# Shaping a nanobody against a STAS domain protein

Target, a STAS domain-containing protein from Gammaproteobacteria: MLEIKQNGAVLQFVGELNCHTVVAHWPFKLLATMPKQAVFDLGGLLHVDTAGLAWLIQQLAKAQQLGISLKFQQMPEQLRSLANVSDVLALLPTD

Starting nanobody: QVQLQESGGGLVQPGGSLRLSCAASGTISISSSMGWYRQAPGKERELVASILRNGNEIYAESVEGRFTISRDNVKNTLYLQMNSLKPEDTAMYYCRDYRTQSWGQGTQVTVSS

This is the structural model for those sequences.
């Protein structure tokens, strides 16, 4: 349903990020163990709902508190559209 | 033209509570996606809590369980209820409207014995 695989400083997300799948990653302990420059590779996300979007924004806030520079890569168009209609696209650290 | 006015800050002892208000006027609708941010001296402004258009709430982990974001459409006001306050919560608190990227002028919260 959702897999998160680490390759060095990159976390690869595969599957669905939604109100059902985020529960297993609350809190998201893996983020605290990442290098100071970390990347979420979102290209494998098939669908994201507003709970998944909220979870991503929470991880940005957590990364800032931990001193980790967090970037998003390969954001799917479905996620970009959701962020846009939710007025939070400008908050996301792409590219 | 667009106005966000925070109030409710002050000096409070550790363990105390405060409720911040952010009155919106002009082109800002309180039902849009909005958030509370804070900035402590020497630090970058950081997210505290957000409430999205659909009502979803987002909290920084450092405040989760202690702070509650809410809004009142009749009063056109965004709120932040802050309980179990800690010295680490000391900061200037700002509200932000995400659609217009508008900020308030801030209200100071100081948690000290």
């Amino acid at each position: 349903m959702l897999e998160i695989k680490q390759n060095g400083a990159v976390l690869q997300f595969v599957g669905e990020l939604n109100c059902h799948t985020v529960v297993a990653h609350w809190p998201f302990k893996l983020l605290a163990t990442m290098p100071k420059q970390a990347v979420f590779d979102l290209g494998g996300l098939l669908h994201v709902d507003t709970a998944g979007l909220a979870w991503l924004i929470q991880q940005l806030a957590k990364a800032q508190q931990l001193g980790i520079s967090l970037k998003f890569q390969q954001m799917p168009e479905q996620l970009r559209s959701l962020a846009n209609v939710s007025d939070v696209l400008a908050l996301l650290p792409t590219d | 033209q667009v106005q966000l006015q925070e109030s409710g800050g002050g000096l409070v002892q550790p363990g105390g509570s405060l409720r911040l208000s952010c009155a919106a006027s002009g082109t800002i609708s309180i039902s849009s996606s909005m958030g509370w941010y804070r900035q402590a001296p020497g630090k970058e402004r950081e997210l505290v809590a957000s409430i999205l258009r659909n009502g979803n709430e987002i909290y920084a982990e450092s405040v989760e369980g202690r702070f509650t974001i809410s809004r009142d459409n009749v009063k056109n006001t965004l709120y932040l209820q802050m309980n179990s306050l800690k010295p680490e919560d000391t900061a200037m608190y700002y509200c932000r409207d995400y659609r217009t990227q508008s900020w308030g002028q801030g209200t100071q919260v100081t948690v000290s014995s």

The starting nanobody covers a helical face of the target between Thr50 and Gln65, along with a second patch formed by Val85, Ser86, the loop residue Asp87, Val88 and Leu91. Residues are numbered sequentially along each chain, without an antibody numbering scheme.

All structures and binding outcomes here come from computation, not measurement. Each design swaps nanobody residues in the template, the best design so far, and is compared with it.

## 1. Ser33→Asp

Problem: Ser33 in CDR1 hydrogen-bonds to the backbone of target Ser86. Does Ser33→Asp weaken predicted binding?

Solution: Yes, greatly, and no reliable complex emerges. Aspartate normally cannot donate a hydrogen bond as serine does, and it may also be repelled by target Asp87.

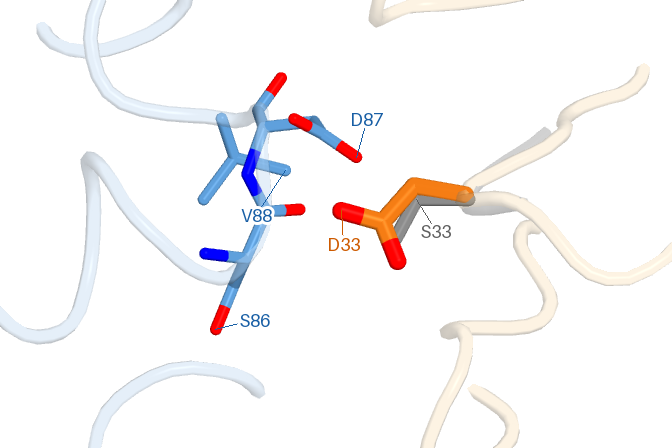
Ser33→Asp overlaid on the template's pose near target Ser86, Asp87 and Val88, with the old side chain gray, the new one orange and target residues blue. Throughout, dashed lines are the polar contacts of just the one model drawn; the text goes by what most predictions agree on, which may be fewer bonds.

## 2. Leu52→Asn and Ile58→Leu

Problem: In CDR2, Leu52 grazes target Ser86 and Val88, while Ile58 rests against target Ala54, Ile57 and Gln58. Is the variant with Leu52→Asn and Ile58→Leu a stronger predicted binder than the template?

Solution: No, far weaker, with no trustworthy pose. One swap makes a hydrophobic position polar and the other shifts a branch point. Either could be responsible.

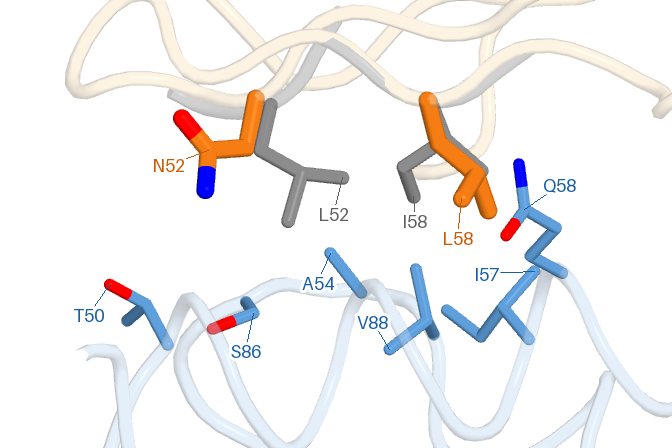
Leu52→Asn and Ile58→Leu overlaid on the template's pose near target Ala54, Ile57, Gln58, Ser86 and Val88.

## 3. Tyr59→Phe and Arg96→Tyr

Problem: Tyr59 in CDR2 hydrogen-bonds through its backbone to target Gln58, and Arg96 in CDR3 brushes target Leu91. State whether Tyr59→Phe with Arg96→Tyr is favourable for predicted binding.

Solution: Strongly unfavourable, leaving the placement uncertain. Phenylalanine keeps the same backbone, so suspicion leans toward position 96, but this pair cannot settle the matter.

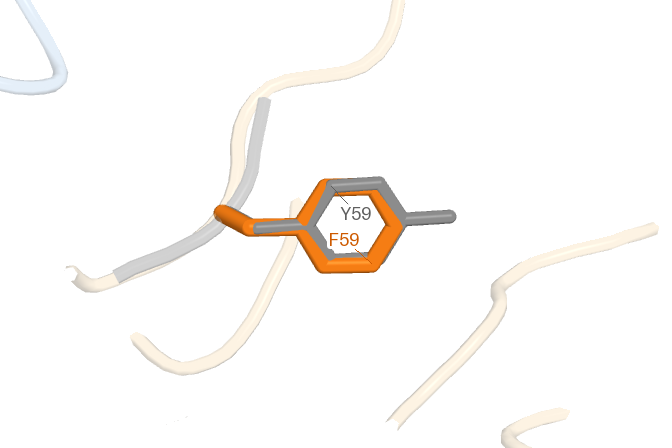
Tyr59→Phe overlaid on the template's pose, with no target residue close enough to draw.

## 4. Leu52→Gly

Problem: Leu52 makes only glancing contact with target Ser86 and Val88. Assume Leu52→Gly is introduced. Is binding predicted to drop?

Solution: Yes, steeply, and no convincing pose remains. Such light contacts hardly explain the loss. Glycine may leave a gap or make CDR2 too flexible.

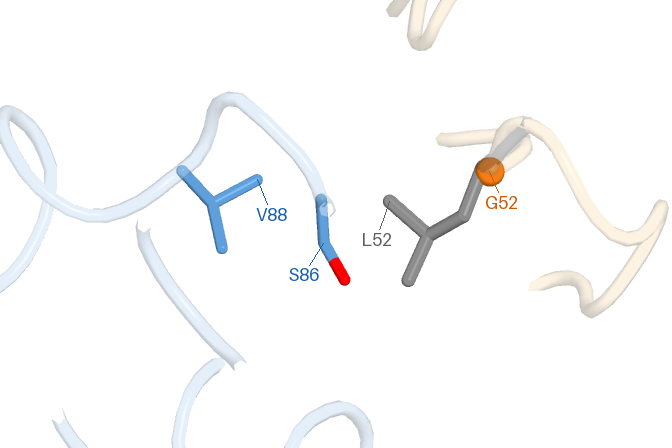
Leu52→Gly overlaid on the template's pose near target Ser86 and Val88.

## 5. Ile58→Ser and Arg99→Lys

Problem: Ile58 lies against target Ala54, Ile57 and Gln58, and Arg99 in CDR3 against target Asp87. Do Ile58→Ser and Arg99→Lys together weaken predicted binding?

Solution: No, they strengthen it greatly, and this design becomes the template. Ser58 just reaches target Trp26 and Ala54, while Lys99 stays against Asp87 and adds a backbone-to-backbone hydrogen bond with it.

Elsewhere, nanobody Ser32 bonds to target Asp87, Glu46 meets target Gln65 and Leu47 meets target Ile57. Hydrogen bonds from nanobody Arg45, Asn56 and Tyr59 disappear. The nanobody seems to settle differently, though neither swap can yet take the credit.

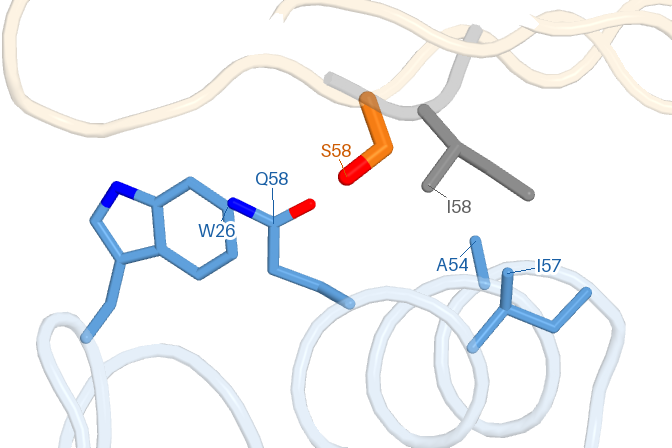
Ile58→Ser beside target Trp26, Ala54, Ile57 and Gln58.

## 6. Arg53→Leu

Problem: Arg53 in CDR2 hydrogen-bonds to the backbone of target Val85. Is the Arg53→Leu variant a stronger predicted binder than the template?

Solution: No, much weaker, and its pose is unreliable. Leucine's side chain offers neither a hydrogen-bond donor nor a positive charge, both of which probably suit the surroundings of target Asp87.

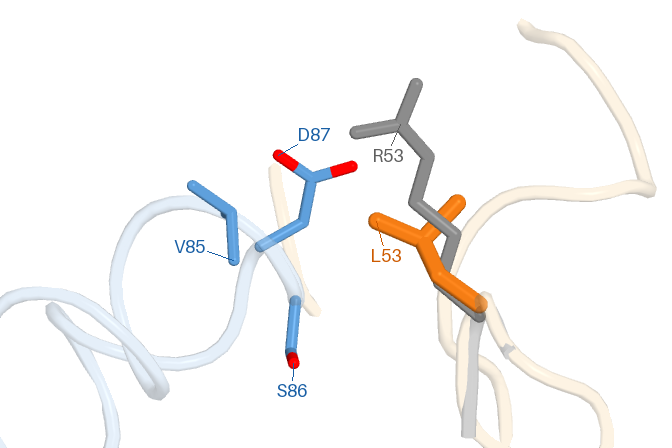
Arg53→Leu beside target Val85, Ser86 and Asp87.

## 7. Ser58→Ala

Problem: Ser58 lightly touches target Trp26 and Ala54. State whether Ser58→Ala is favourable or unfavourable for predicted binding.

Solution: Very unfavourable. Ala58 nestles against target Ala54, Ile57 and Gln58 as isoleucine did, and the surrounding contacts revert to the starting pattern. Small size is apparently not enough, and serine's hydroxyl seems to matter.

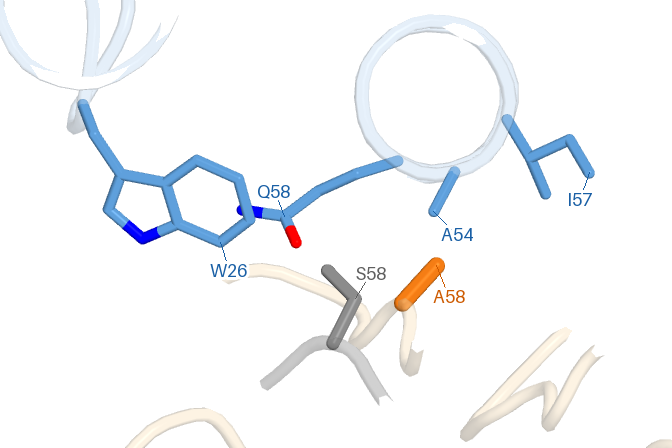
Ser58→Ala beside target Trp26, Ala54, Ile57 and Gln58.

## 8. Leu52→Val

Problem: In the current template, Leu52 sits against target Thr50, Leu53 and Ala54. Assume Leu52→Val is introduced. Is binding predicted to drop?

Solution: Yes, sharply, with no dependable pose. Valine is hydrophobic but shorter, and it branches closer to the backbone. Together with the glycine result, this suggests that leucine's reach and shape are needed.

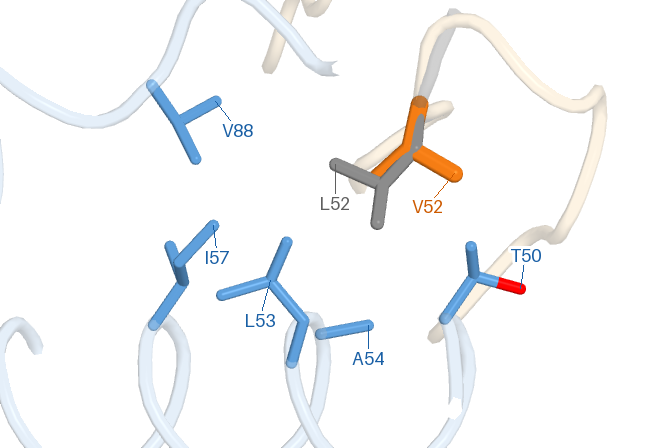
Leu52→Val overlaid on the template's pose near target Thr50, Leu53, Ala54, Ile57 and Val88.

## 9. Ser33→Asn

Problem: Ser33 still bonds to the backbone of target Ser86. Does Ser33→Asn weaken predicted binding?

Solution: Yes, severely, and the complex becomes uncertain. Asparagine is neutral and can donate hydrogen bonds, so charge alone is unlikely to explain the aspartate result. Both may be too large for a spot that fits serine.

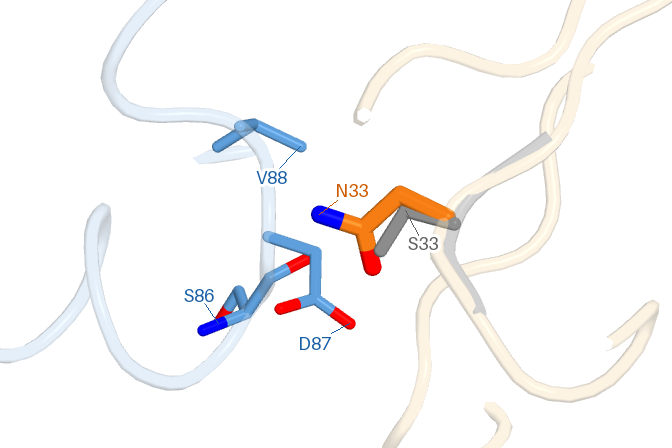
Ser33→Asn overlaid on the template's pose near target Ser86, Asp87 and Val88.

## 10. Asn56→Thr

Problem: Asn56 in CDR2 leans on target Thr50. Is the Asn56→Thr variant a stronger predicted binder than the template?

Solution: Yes, stronger, and it becomes the template. Thr56 keeps the packing and adds a hydrogen bond to target Thr50. Its compact pairing of hydroxyl and methyl groups probably lets it do both jobs.

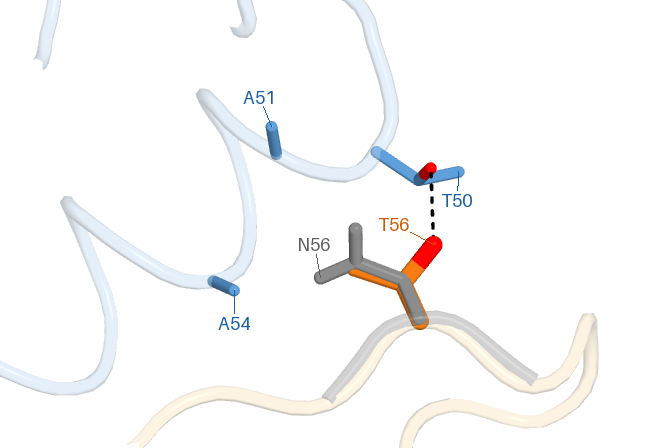
Asn56→Thr beside target Thr50, Ala51 and Ala54.

## 11. Arg96→Lys

Problem: Arg96 only skims target Leu91. State whether Arg96→Lys is favourable or unfavourable for predicted binding.

Solution: Strongly unfavourable. Lys96 skims Leu91 too, but nanobody Ser32 loses its bond to target Asp87, and nanobody Gln101 leaves Leu91. Since the charge is preserved, arginine's broad guanidinium group may be supporting neighbouring residues. That would also fit the loss in design 3.

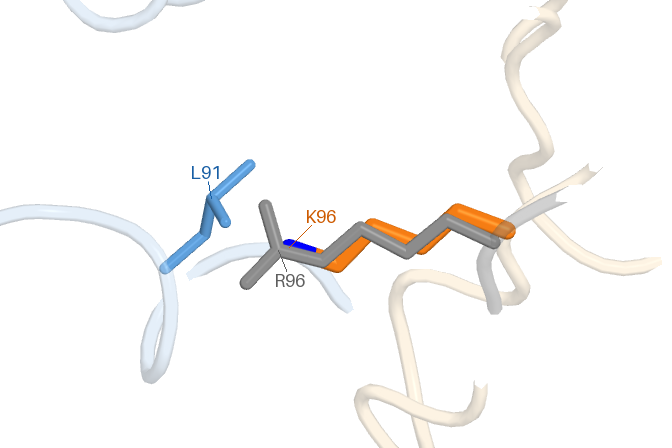
Arg96→Lys beside target Leu91.

## 12. Lys99→Arg

Problem: Lys99 rests on target Asp87, and their backbones share a hydrogen bond. Assume Lys99→Arg is introduced. Is binding predicted to drop?

Solution: No, it is predicted to stay about level, and the template keeps lysine. Arg99 makes the same contacts, so either long, positive side chain seems to serve. This points to Ser58 as the likely source of the gain in design 5.

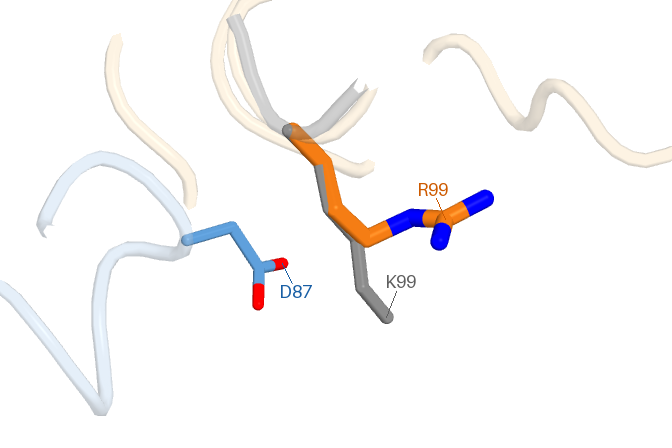
Lys99→Arg beside target Asp87.

## 13. Arg53→Trp and Asn54→Thr

Problem: Arg53 now bonds to the backbone of target Val85, touches Ser86 and forms a salt bridge with Asp87. Its CDR2 neighbour Asn54 touches and hydrogen-bonds to target Thr50. Do Arg53→Trp and Asn54→Thr weaken predicted binding?

Solution: Yes, by a wide margin, leaving no credible pose. Tryptophan cannot form the salt bridge, which echoes the leucine result, but the swap at position 54 may contribute too.

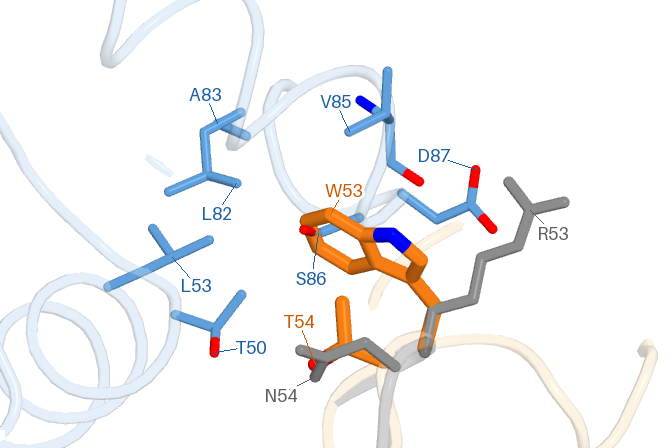
Arg53→Trp and Asn54→Thr overlaid on the template's pose near target Thr50, Leu53, Val85, Ser86 and Asp87.

## 14. Ser50→Phe

Problem: Ser50 in CDR2 has no lasting contact with the target. Is the Ser50→Phe variant a stronger predicted binder than the template?

Solution: Yes, stronger, and it is the new template. Phe50 lies against target Ala54, Ile57 and Gln58, the patch once covered by nanobody Ile58. The ring probably fills vacant space over this largely hydrophobic surface.

In the framework, Glu44 and the Arg45 backbone gain hydrogen bonds to target Gln64, and Glu46 gains one to target Gln65. Nanobody Ser32, Glu44 and Leu47 give up contacts with target Asp87, Gln65 and Ile57, respectively.

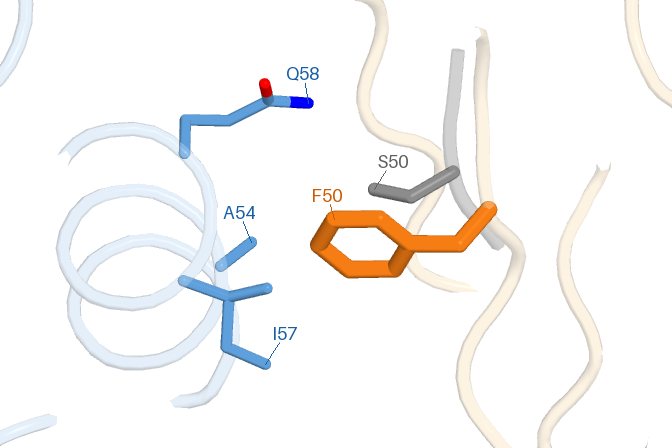
Ser50→Phe beside target Ala54, Ile57 and Gln58.

## 15. Tyr59→Val

Problem: Tyr59 again bonds through its backbone to target Gln58. State whether Tyr59→Val is favourable or unfavourable for predicted binding.

Solution: Neither; it looks neutral, and tyrosine stays. Val59 keeps the backbone bond, although nanobody Leu52 slips off target Thr50. The aromatic ring appears dispensable, which further implicates Arg96→Tyr in design 3.

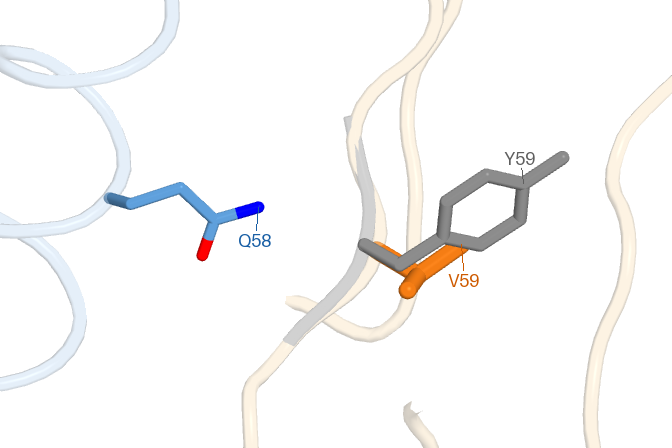
Tyr59→Val beside target Gln58.

## 16. Tyr98→Arg

Problem: Tyr98 in CDR3 lies across target Asp87, Val88 and Leu91. Assume Tyr98→Arg is introduced. Is binding predicted to drop?

Solution: Yes, heavily, and the nanobody has no clear placement. Arginine might pair with Asp87, but a flexible, charged chain is probably a poor substitute for a ring covering Val88 and Leu91.

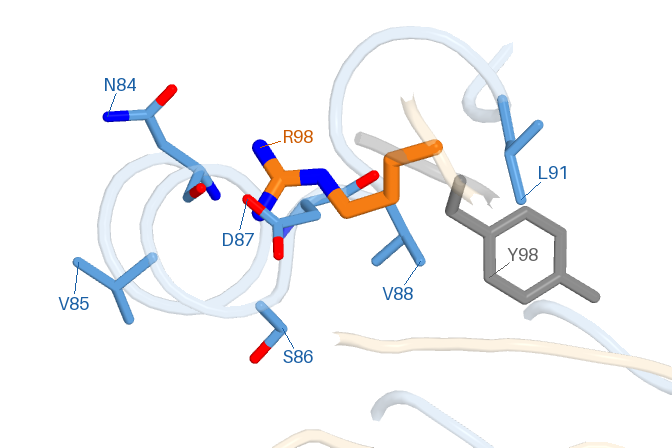
Tyr98→Arg overlaid on the template's pose near target Ser86, Asp87, Val88 and Leu91.

## 17. Ser58→Lys

Problem: Nanobody Ser58 now hydrogen-bonds to target Gln58. Does Ser58→Lys weaken predicted binding?

Solution: Yes, it does. Lys58 lies against target Ala54 and Gln58 without that bond. Nanobody Leu52 and Thr56 lose their packing against target Thr50, and nanobody Glu61 leaves target Pro27. Like alanine, lysine cannot supply a short hydroxyl, and its length may also displace its neighbours.

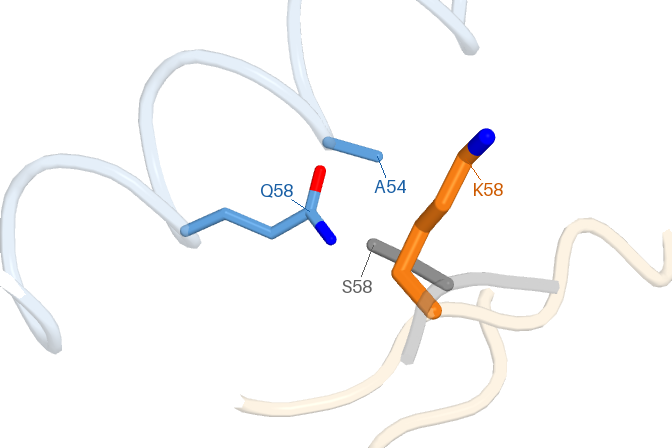
Ser58→Lys beside target Ala54 and Gln58.

## 18. Tyr59→Asp

Problem: Tyr59 reaches target Gln58 through a backbone hydrogen bond. Is the Tyr59→Asp variant a stronger predicted binder than the template?

Solution: No, weaker. The backbone bond survives, and Leu52 leaves target Thr50 as it did with valine. This time, nanobody Glu61 also loses target Pro27, and nanobody Glu64 loses its bond to target Trp26. An extra negative charge may unsettle this already acidic stretch of the nanobody.

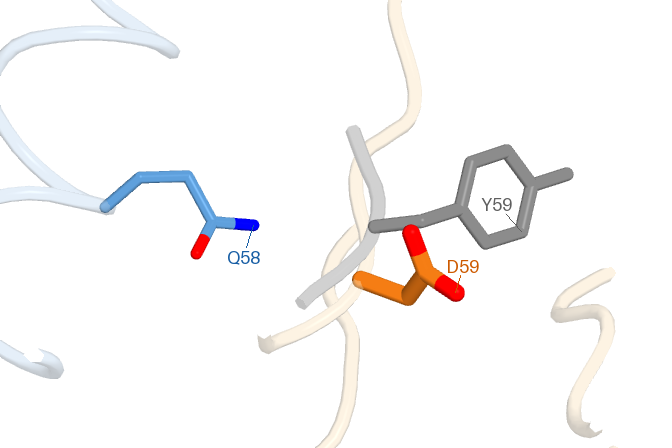
Tyr59→Asp beside target Gln58.

## 19. Thr56→Ser and Glu57→Pro

Problem: Thr56 touches and hydrogen-bonds to target Thr50, while its CDR2 neighbour Glu57 has no persistent target contact. State whether Thr56→Ser with Glu57→Pro is favourable for predicted binding.

Solution: Unfavourable. Neither new residue holds a contact. Nanobody Asn54 lets go of target Thr50, and Ser58 loses its bond to target Gln58, although Leu52 gains packing against target Leu53, Ala54 and Ile57. The missing methyl group, proline's backbone constraint or both could be the cause.

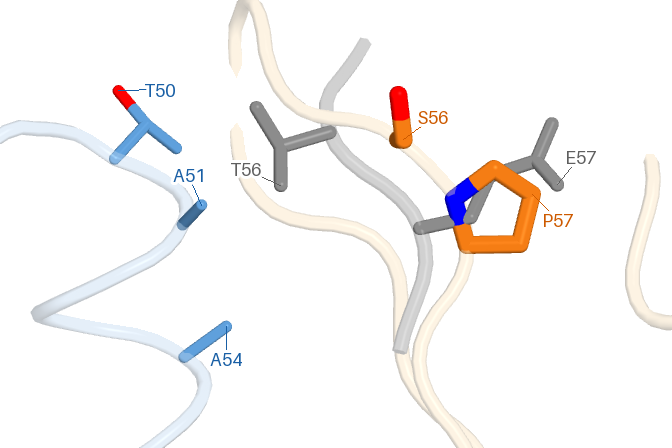
Thr56→Ser and Glu57→Pro beside target Thr50, Ala51 and Ala54.

## What this target wants from a binder

The best design overall is design 14, which carries Ser50→Phe, Asn56→Thr, Ile58→Ser and Arg99→Lys. Its interface is modelled with confidence, and its predicted binding is far better than that of the starting nanobody.

Final nanobody: QVQLQESGGGLVQPGGSLRLSCAASGTISISSSMGWYRQAPGKERELVAFILRNGTESYAESVEGRFTISRDNVKNTLYLQMNSLKPEDTAMYYCRDYKTQSWGQGTQVTVSS

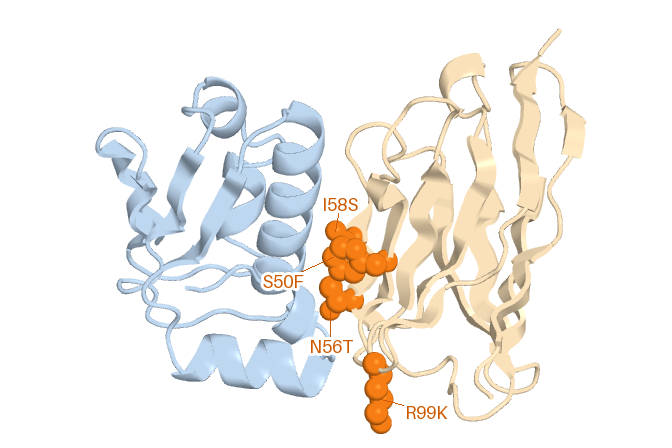
The final complex, with the target pale blue, the nanobody pale orange and the side chains that differ from the start as orange spheres.

Along the target's helical face, the predictions favor an aromatic ring at nanobody position 50 to cover target Ala54, Ile57 and Gln58, with serine's small hydroxyl at position 58. Around target Thr50, they favor Leu52 for packing and Thr56 for both packing and hydrogen bonding, alongside the retained Asn54. Nanobody framework residues 44 to 46 add bonds to target Gln64 and Gln65, while Glu61 and Glu64 reach target Pro27 and Trp26, though none of these is tested by a swap.

At the second patch, the predictions favor Ser33 against the backbone of target Ser86, Tyr98 over target Val88 and Leu91, and lysine or arginine at position 99 beside target Asp87. They also favor keeping nanobody Arg53 and Arg96, although neither is among the final model's main contacts.

The swaps they disfavor include larger side chains at nanobody position 33, shorter ones at 52, loss of the hydroxyl at 58, arginine at 98 and aspartate at 59, where valine is tolerated. Even mild swaps such as Leu52→Val and Arg96→Lys carry large predicted costs, so chemical similarity is no guarantee of fit.